Engineer: The target is a PUA domain-containing protein from the Methanomada group.

Target sequence: MKIKKRYYLKKKKLKEVQEKLGDYAELIKPKSKVEIIETDLPDILLVDGEPLVMMLDDEPLPTVKGALKMDIKSSYVVVDMGAVKFVAKGADVMSPGIVDADPSIEEGNLVVIVEESHKKPLAVGRSLISGTEMIENREGKAVKSLHYIGDDIWNLEI

Starting nanobody: QVQLQESGGGSVQAGGSLKLSCAASGRTDDIIIMGWFRQAPGQDREFVATILLEVYPDYADSVKGRFTISRDNAKNTGYLQMNSLKPEDTAVYYCAARSAGYRSSPGRMDYWGQGTQVTVSS

Backbone model:
């Protein structure tokens, strides 16, 4: 991954990002210094020097490191230990691998994928079905993986 | 289908350090958790540390800040760096592993080593 530019985010843009982050906006505290790093991958927001937010087509998403900074009480998808290896390598999540999910999830929502033993985040993805369907379905793709532990975003060195 | 072999045990004075190694062989690609447990004479085996993938360590309260678990998947080897050792750390230390196999019980390890003795003298 190659860094092209690094600069502080303008106030107006920062406010737009916080509005789009919704509940995840708490990653950015009122006094936080927020920089954007333009890369040959998705642009990354550094919050007080930490890569906690990524930008996908102008949509902000938490990184896995960002998810680690939060108490994830909603928008979670819990995978069984059999799925952990594949999710940690960037595989999409299939419904049979899901052991629990936040029932408030709607199709298109951002979700944090965690493992069942200690609820550690493995990946961030976009739901393809509702949280209720994730639990009820016995087949099919449920979450599109966007970013995962051990990928280039996780390994970004500043 | 996985074999675990510990090494690096021995005797050390209180305040000293040891590094344990656990070599894994067999179907090691399926291992998702490696861990260390210990058993002192007359006591039940107790949890010391685990590491999920190469990334998420977890420690017993009694060893936090003194012990560091790590894993090198390229070498199929887990490690336990033990610093600031105390006489109460004296035990047989067992390497353990959990595979990603279909059958997964929370908190259980699928494979165990034979153990290595650690003795910490006053």

Analyst: All structures and binding effects here come from computation, not measurement.

Engineer: Numbering sequentially along each chain, what do the nanobody substitutions p.Val55Phe and p.Arg98Tyr do?

Analyst: The modelled interface improves greatly, and this mutant becomes the current lead. The starting nanobody has no reliable placement on the target. Now Phe55 in CDR2 rests against target Ile149, Gly150 and Trp154, while Tyr98 in CDR3 meets target Met81. Aromatic rings plausibly suit these nonpolar surfaces, though the substitutions share the credit.

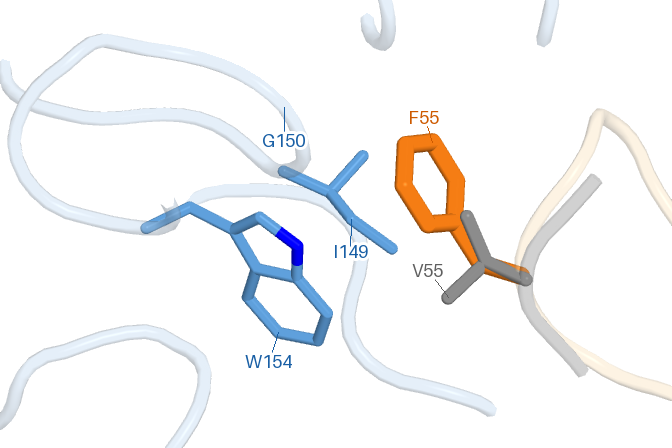
Binder p.Val55Phe beside target Ile149, Gly150 and Trp154, with the old side chain gray, the new one orange and target residues blue. Only one of the repeated predictions is pictured each time, with dashes for its possible hydrogen bonds; the text goes by what most predictions agree on, which may be fewer bonds.

Engineer: What about p.Asp110Asn in CDR3?

Analyst: It is expected to help, and joins the current lead. Neither side chain holds a contact with the target. Elsewhere, binder Ala100 gains target Met81 and binder Leu53 loses target Ala88. Removing the charge may act indirectly, but the contacts don't establish how.

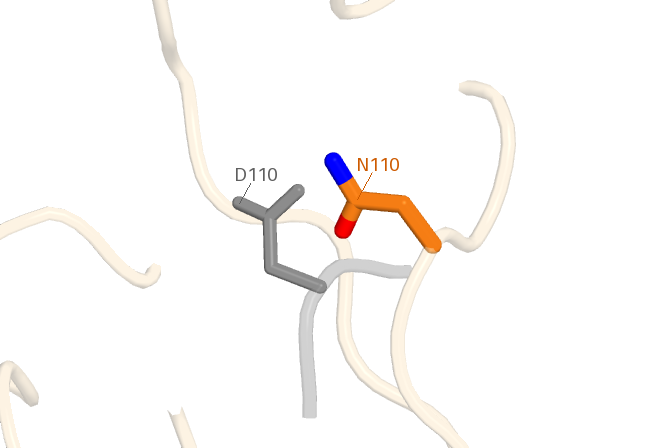
Binder p.Asp110Asn, with no target residue near enough to draw.

Engineer: How does p.Phe55Val fare with p.Pro106Tyr?

Analyst: The pair is predicted to destabilize the complex severely. Val55 keeps target Ile149 and Trp154 but misses Gly150, and Tyr106 in CDR3 loses the proline's contact with target Glu116. Binder Ile32 and Leu53 pick up target Lys85 and Ala88, respectively, apparently without compensating. Either the smaller side chain at 55 or the loss of proline's rigidity could be responsible.

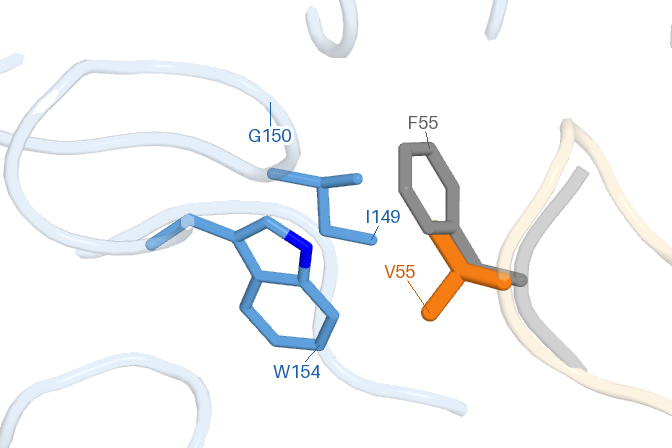
Binder p.Phe55Val beside target Ile149, Gly150 and Trp154.

Engineer: And p.Asp29Asn with p.Asp30Gly, in CDR1?

Analyst: The modelled interface deteriorates sharply, leaving no trustworthy binding arrangement. In the current lead, Asp30 forms a salt bridge with target Lys85, which Asp29 only grazes. This mutant removes both negative charges, and glycine may also loosen the loop. Losing the bridge is a likely cause, but it isn't isolated.

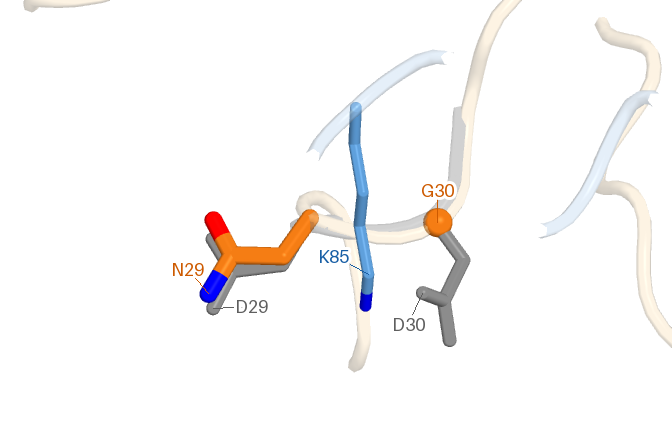
Binder p.Asp29Asn and p.Asp30Gly near target Lys85, with the mutant overlaid on the earlier design's pose.

Engineer: What happens with p.Leu53Tyr in CDR2?

Analyst: It is expected to hurt badly. Leu53 nestles against Val84 on a target helix, whereas the tyrosine mutant cannot be placed with confidence. The long ring and its hydroxyl may not fit a spot that accommodates a compact, nonpolar side chain.

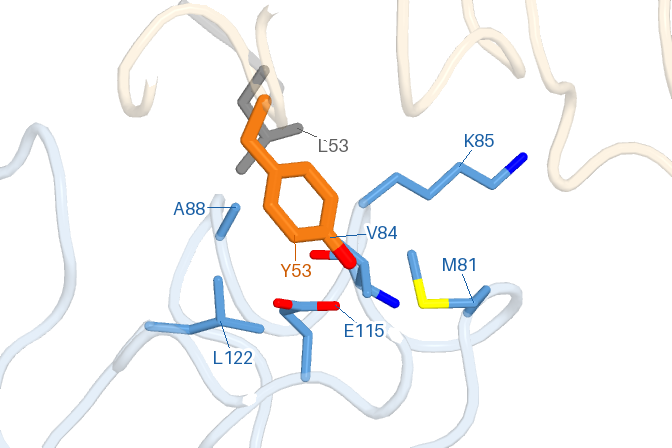
Binder p.Leu53Tyr overlaid on the earlier design's pose, among target Met81, Val84, Lys85, Ala88, Glu115 and Leu122.

Engineer: What does p.Ile32Glu do in CDR1?

Analyst: The prediction is that it strongly destabilizes the complex. Ile32 sits against target Met81 and Val84, while glutamate merely brushes them and Lys85, forming no salt bridge. Binder Ile33 moves against Met81, but binder Pro106 loses target Glu116. A charged group is probably a poor replacement for hydrocarbon on this greasy patch.

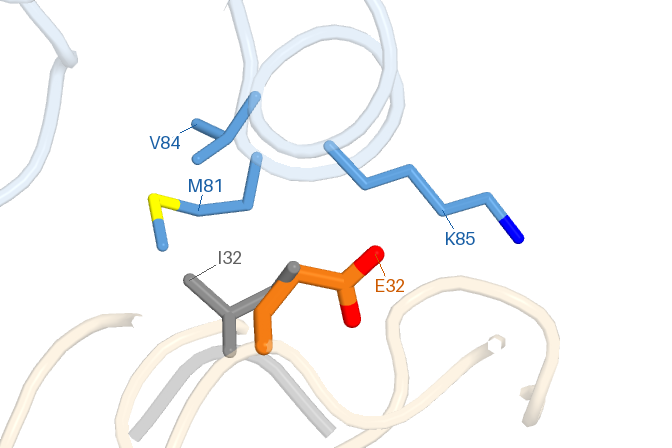
Binder p.Ile32Glu beside target Met81, Val84 and Lys85.

Engineer: How about p.Tyr56Phe in CDR2 together with p.Tyr98Asn?

Analyst: Here the modelled interface deteriorates greatly. Phe56 still lies against target Leu68, Lys120 and Ile149, but without the hydroxyl it loses the hydrogen bond to the backbone of target Pro121. Asn98 lets go of target Met81.

The nanobody also shifts. Its Asp29 gains a backbone hydrogen bond with target Lys85, while its Ile32, Ala100 and Pro106 lose target Val84, Met81 and Glu116, respectively. This mutant cannot tell us which substitution matters more.

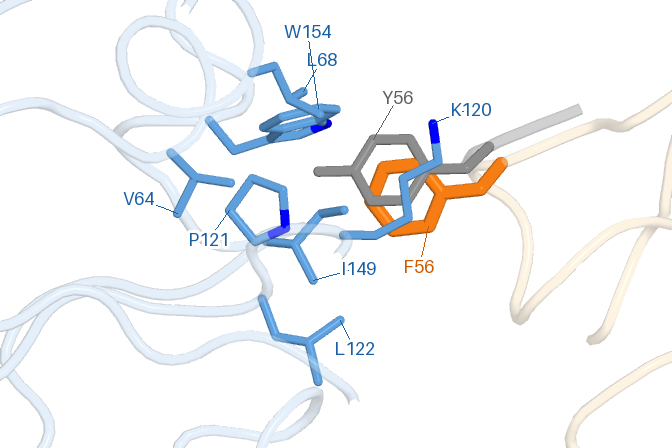
Binder p.Tyr56Phe among target Val64, Leu68, Lys120, Pro121, Leu122, Ile149 and Trp154.

Engineer: Back at binder position 53, what about p.Leu53Glu?

Analyst: It is expected to hurt a great deal. Glutamate touches target Val84 just as leucine does, so the contacts alone don't explain this. Burying a charge against valine may be costly. Taken with the tyrosine result, it suggests that this position needs both modest size and nonpolar character.

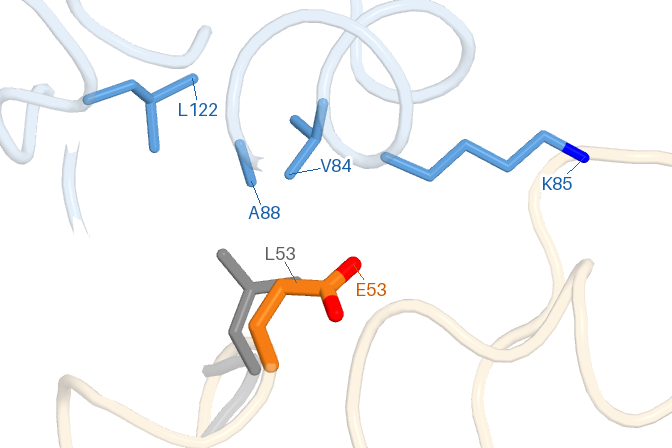
Binder p.Leu53Glu near target Val84, Lys85, Ala88 and Leu122.

Engineer: What comes of p.Phe55Tyr with p.Tyr56Val?

Analyst: The modelled interface holds about level, and the current lead stays. Tyr55 covers target Ile149, Gly150 and Trp154 as phenylalanine does. Val56 retains target Leu68 but gives up Lys120, Ile149 and the hydrogen bond to Pro121. That bond therefore seems dispensable, at least in this pairing, although a gain at 55 could be masking a loss at 56.

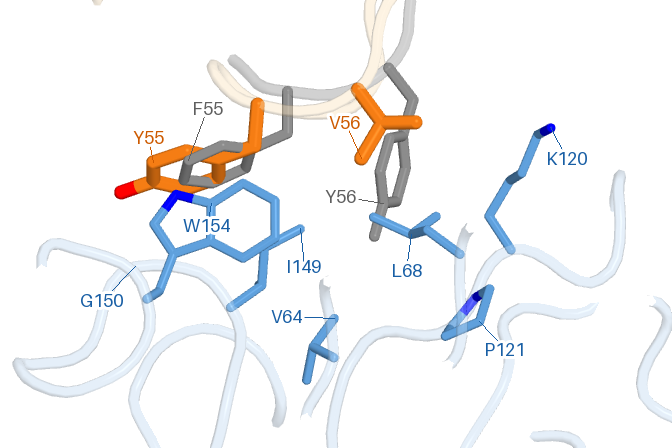
Binder p.Phe55Tyr and p.Tyr56Val among target Val64, Leu68, Lys120, Pro121, Ile149, Gly150 and Trp154.

Engineer: And p.Ile32Val combined with p.Phe55Val?

Analyst: Together they are predicted to destabilize the complex substantially. Val32 keeps target Val84 but no longer reaches Met81, and Val55 holds only target Trp154. New contacts from binder Ile33 to target Met81, Leu53 to target Ala88 and Tyr102 to target Gly97 don't make up for this. Both side chains shrink, so poorer coverage of nonpolar surface is a reasonable inference. Both mutants that restore Val55 fare badly, though each carries another substitution.

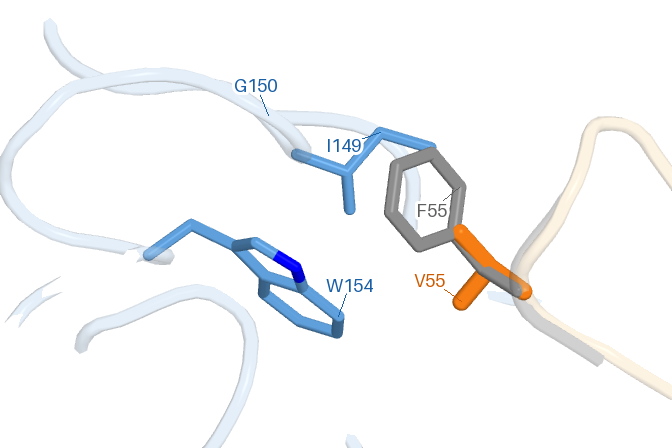
Binder p.Phe55Val next to target Ile149, Gly150 and Trp154.

Engineer: What does p.Tyr98Val do alone?

Analyst: It is expected to hurt severely. Valine fails to keep tyrosine's contact with target Met81. Binder Ala100 also loses Met81, and binder Pro106 loses target Glu116, as in the mutant containing Asn98. This single substitution shows that position 98 matters in the models. Its ring may both reach the methionine and brace CDR3.

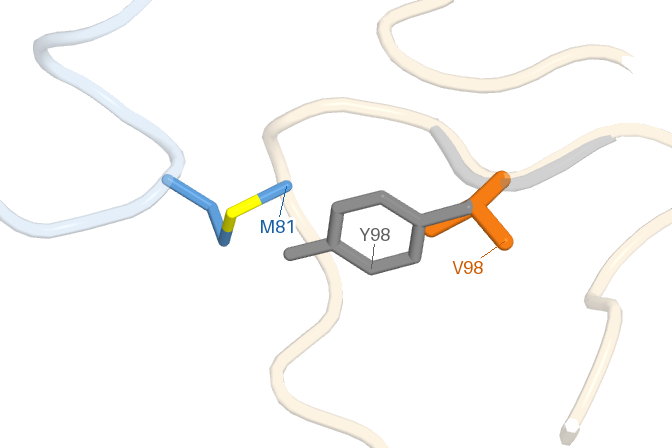
Binder p.Tyr98Val beside target Met81.

Engineer: How do p.Ile33Thr in CDR1 and p.Leu52Tyr in CDR2 fare?

Analyst: With this pair, the modelled interface deteriorates drastically. Ile33 lightly touches target Met81, Ser117 and His118, and threonine loses even that. Tyr52 keeps leucine's contact with target Glu115 and adds Lys120 and Leu122, while binder Tyr56 gains target Trp154. Extra contacts evidently don't guarantee a better design. The cost could come from crowding at 52 or from a smaller, more polar side chain at 33.

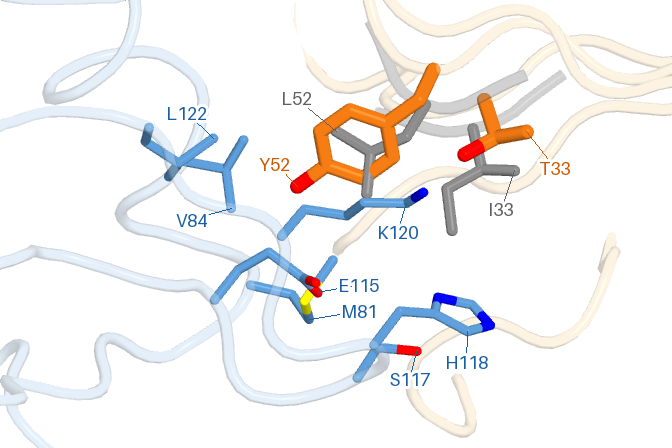
Binder p.Ile33Thr and p.Leu52Tyr among target Met81, Val84, Glu115, Ser117, His118, Lys120 and Leu122.

Engineer: What about p.Ile33Phe with p.Tyr102Asp in CDR3?

Analyst: This mutant is predicted to stabilize the complex and becomes the current lead, carrying both substitutions forward. Phe33 presses against target Met81, Ser117 and His118, which isoleucine only skims, and binder Tyr56 gains target Trp154. Position 102 has no lasting target contact before or after. The larger ring plausibly fills a gap, but the aspartate may also contribute.

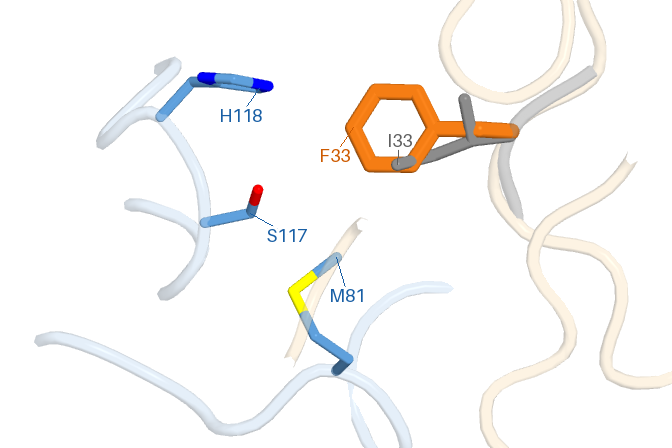
Binder p.Ile33Phe beside target Met81, Ser117 and His118.

Engineer: What is the effect of p.Gly107Arg in CDR3?

Analyst: It is expected to hurt. Gly107 just brushes target Ser117, while arginine finds no steady partner. So small a contact change explains little, but the loop may need glycine's size or backbone freedom.

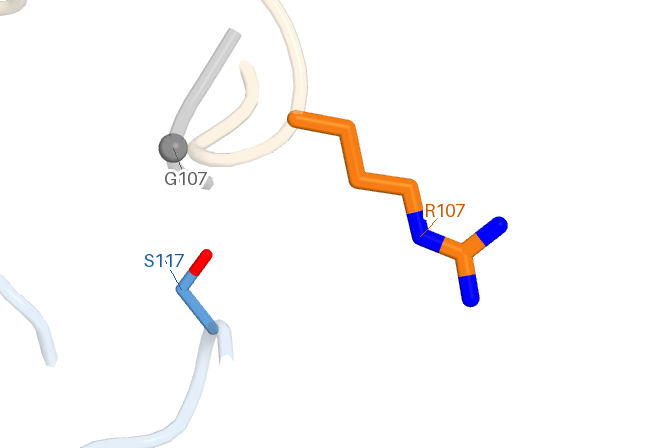
Binder p.Gly107Arg near target Ser117.

Engineer: And p.Pro106Arg next door?

Analyst: The modelled interface deteriorates. Pro106 rests on target Glu116, whereas arginine only grazes Glu116 and Ser117, making no salt bridge despite the opposite charge nearby. Tyrosine also loses that packing, so proline's compact, rigid shape may hold the loop against the target.

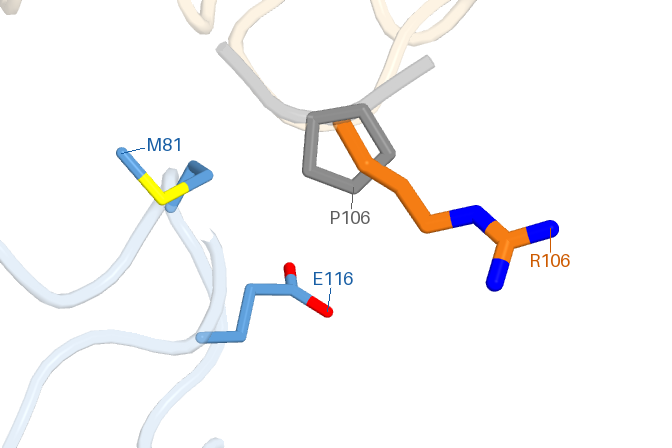
Binder p.Pro106Arg near target Met81 and Glu116.

Engineer: Which design comes out best overall?

Analyst: The one carrying p.Ile33Phe, p.Val55Phe, p.Arg98Tyr, p.Tyr102Asp and p.Asp110Asn. Its modelled interface improves greatly on the start and is predicted with confidence.

Final nanobody: QVQLQESGGGSVQAGGSLKLSCAASGRTDDIIFMGWFRQAPGQDREFVATILLEFYPDYADSVKGRFTISRDNAKNTGYLQMNSLKPEDTAVYYCAAYSAGDRSSPGRMNYWGQGTQVTVSS

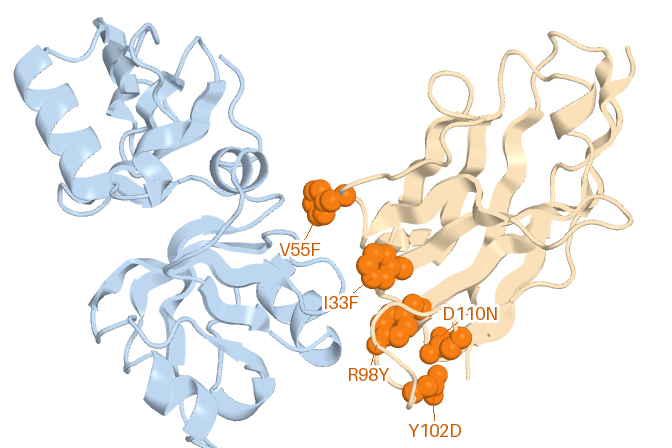
The whole final complex, with the target pale blue, the binder pale orange and side chains that differ from the start shown as orange spheres.

Engineer: So what does this target want from a binder?

Analyst: The predictions favor nonpolar coverage of two patches. Around target Met81 and Val84, they favor binder Ile32 and Leu53, with aromatic rings at 33 and 98 and Ala100 alongside. On target Ile149, Gly150 and Trp154, they favor phenylalanine or possibly tyrosine at binder position 55. Neighboring Tyr56 contacts target Leu68, Lys120, Trp154 and the Pro121 backbone, but appears more negotiable.

They also favor keeping binder Asp30 opposite target Lys85, Leu52 against target Glu115 and Lys120, and Pro106 by target Glu116, followed by Gly107. Binder Asp102 and Asn110 come along without a direct contact to explain them.

The models argue against glutamate at binder positions 32 or 53, tyrosine at 53, a small side chain at 98, and arginine at 106 or 107. From paired substitutions only, they also discourage valine at 55, stripping the acidic residues at 29 and 30, and combining Thr33 with Tyr52.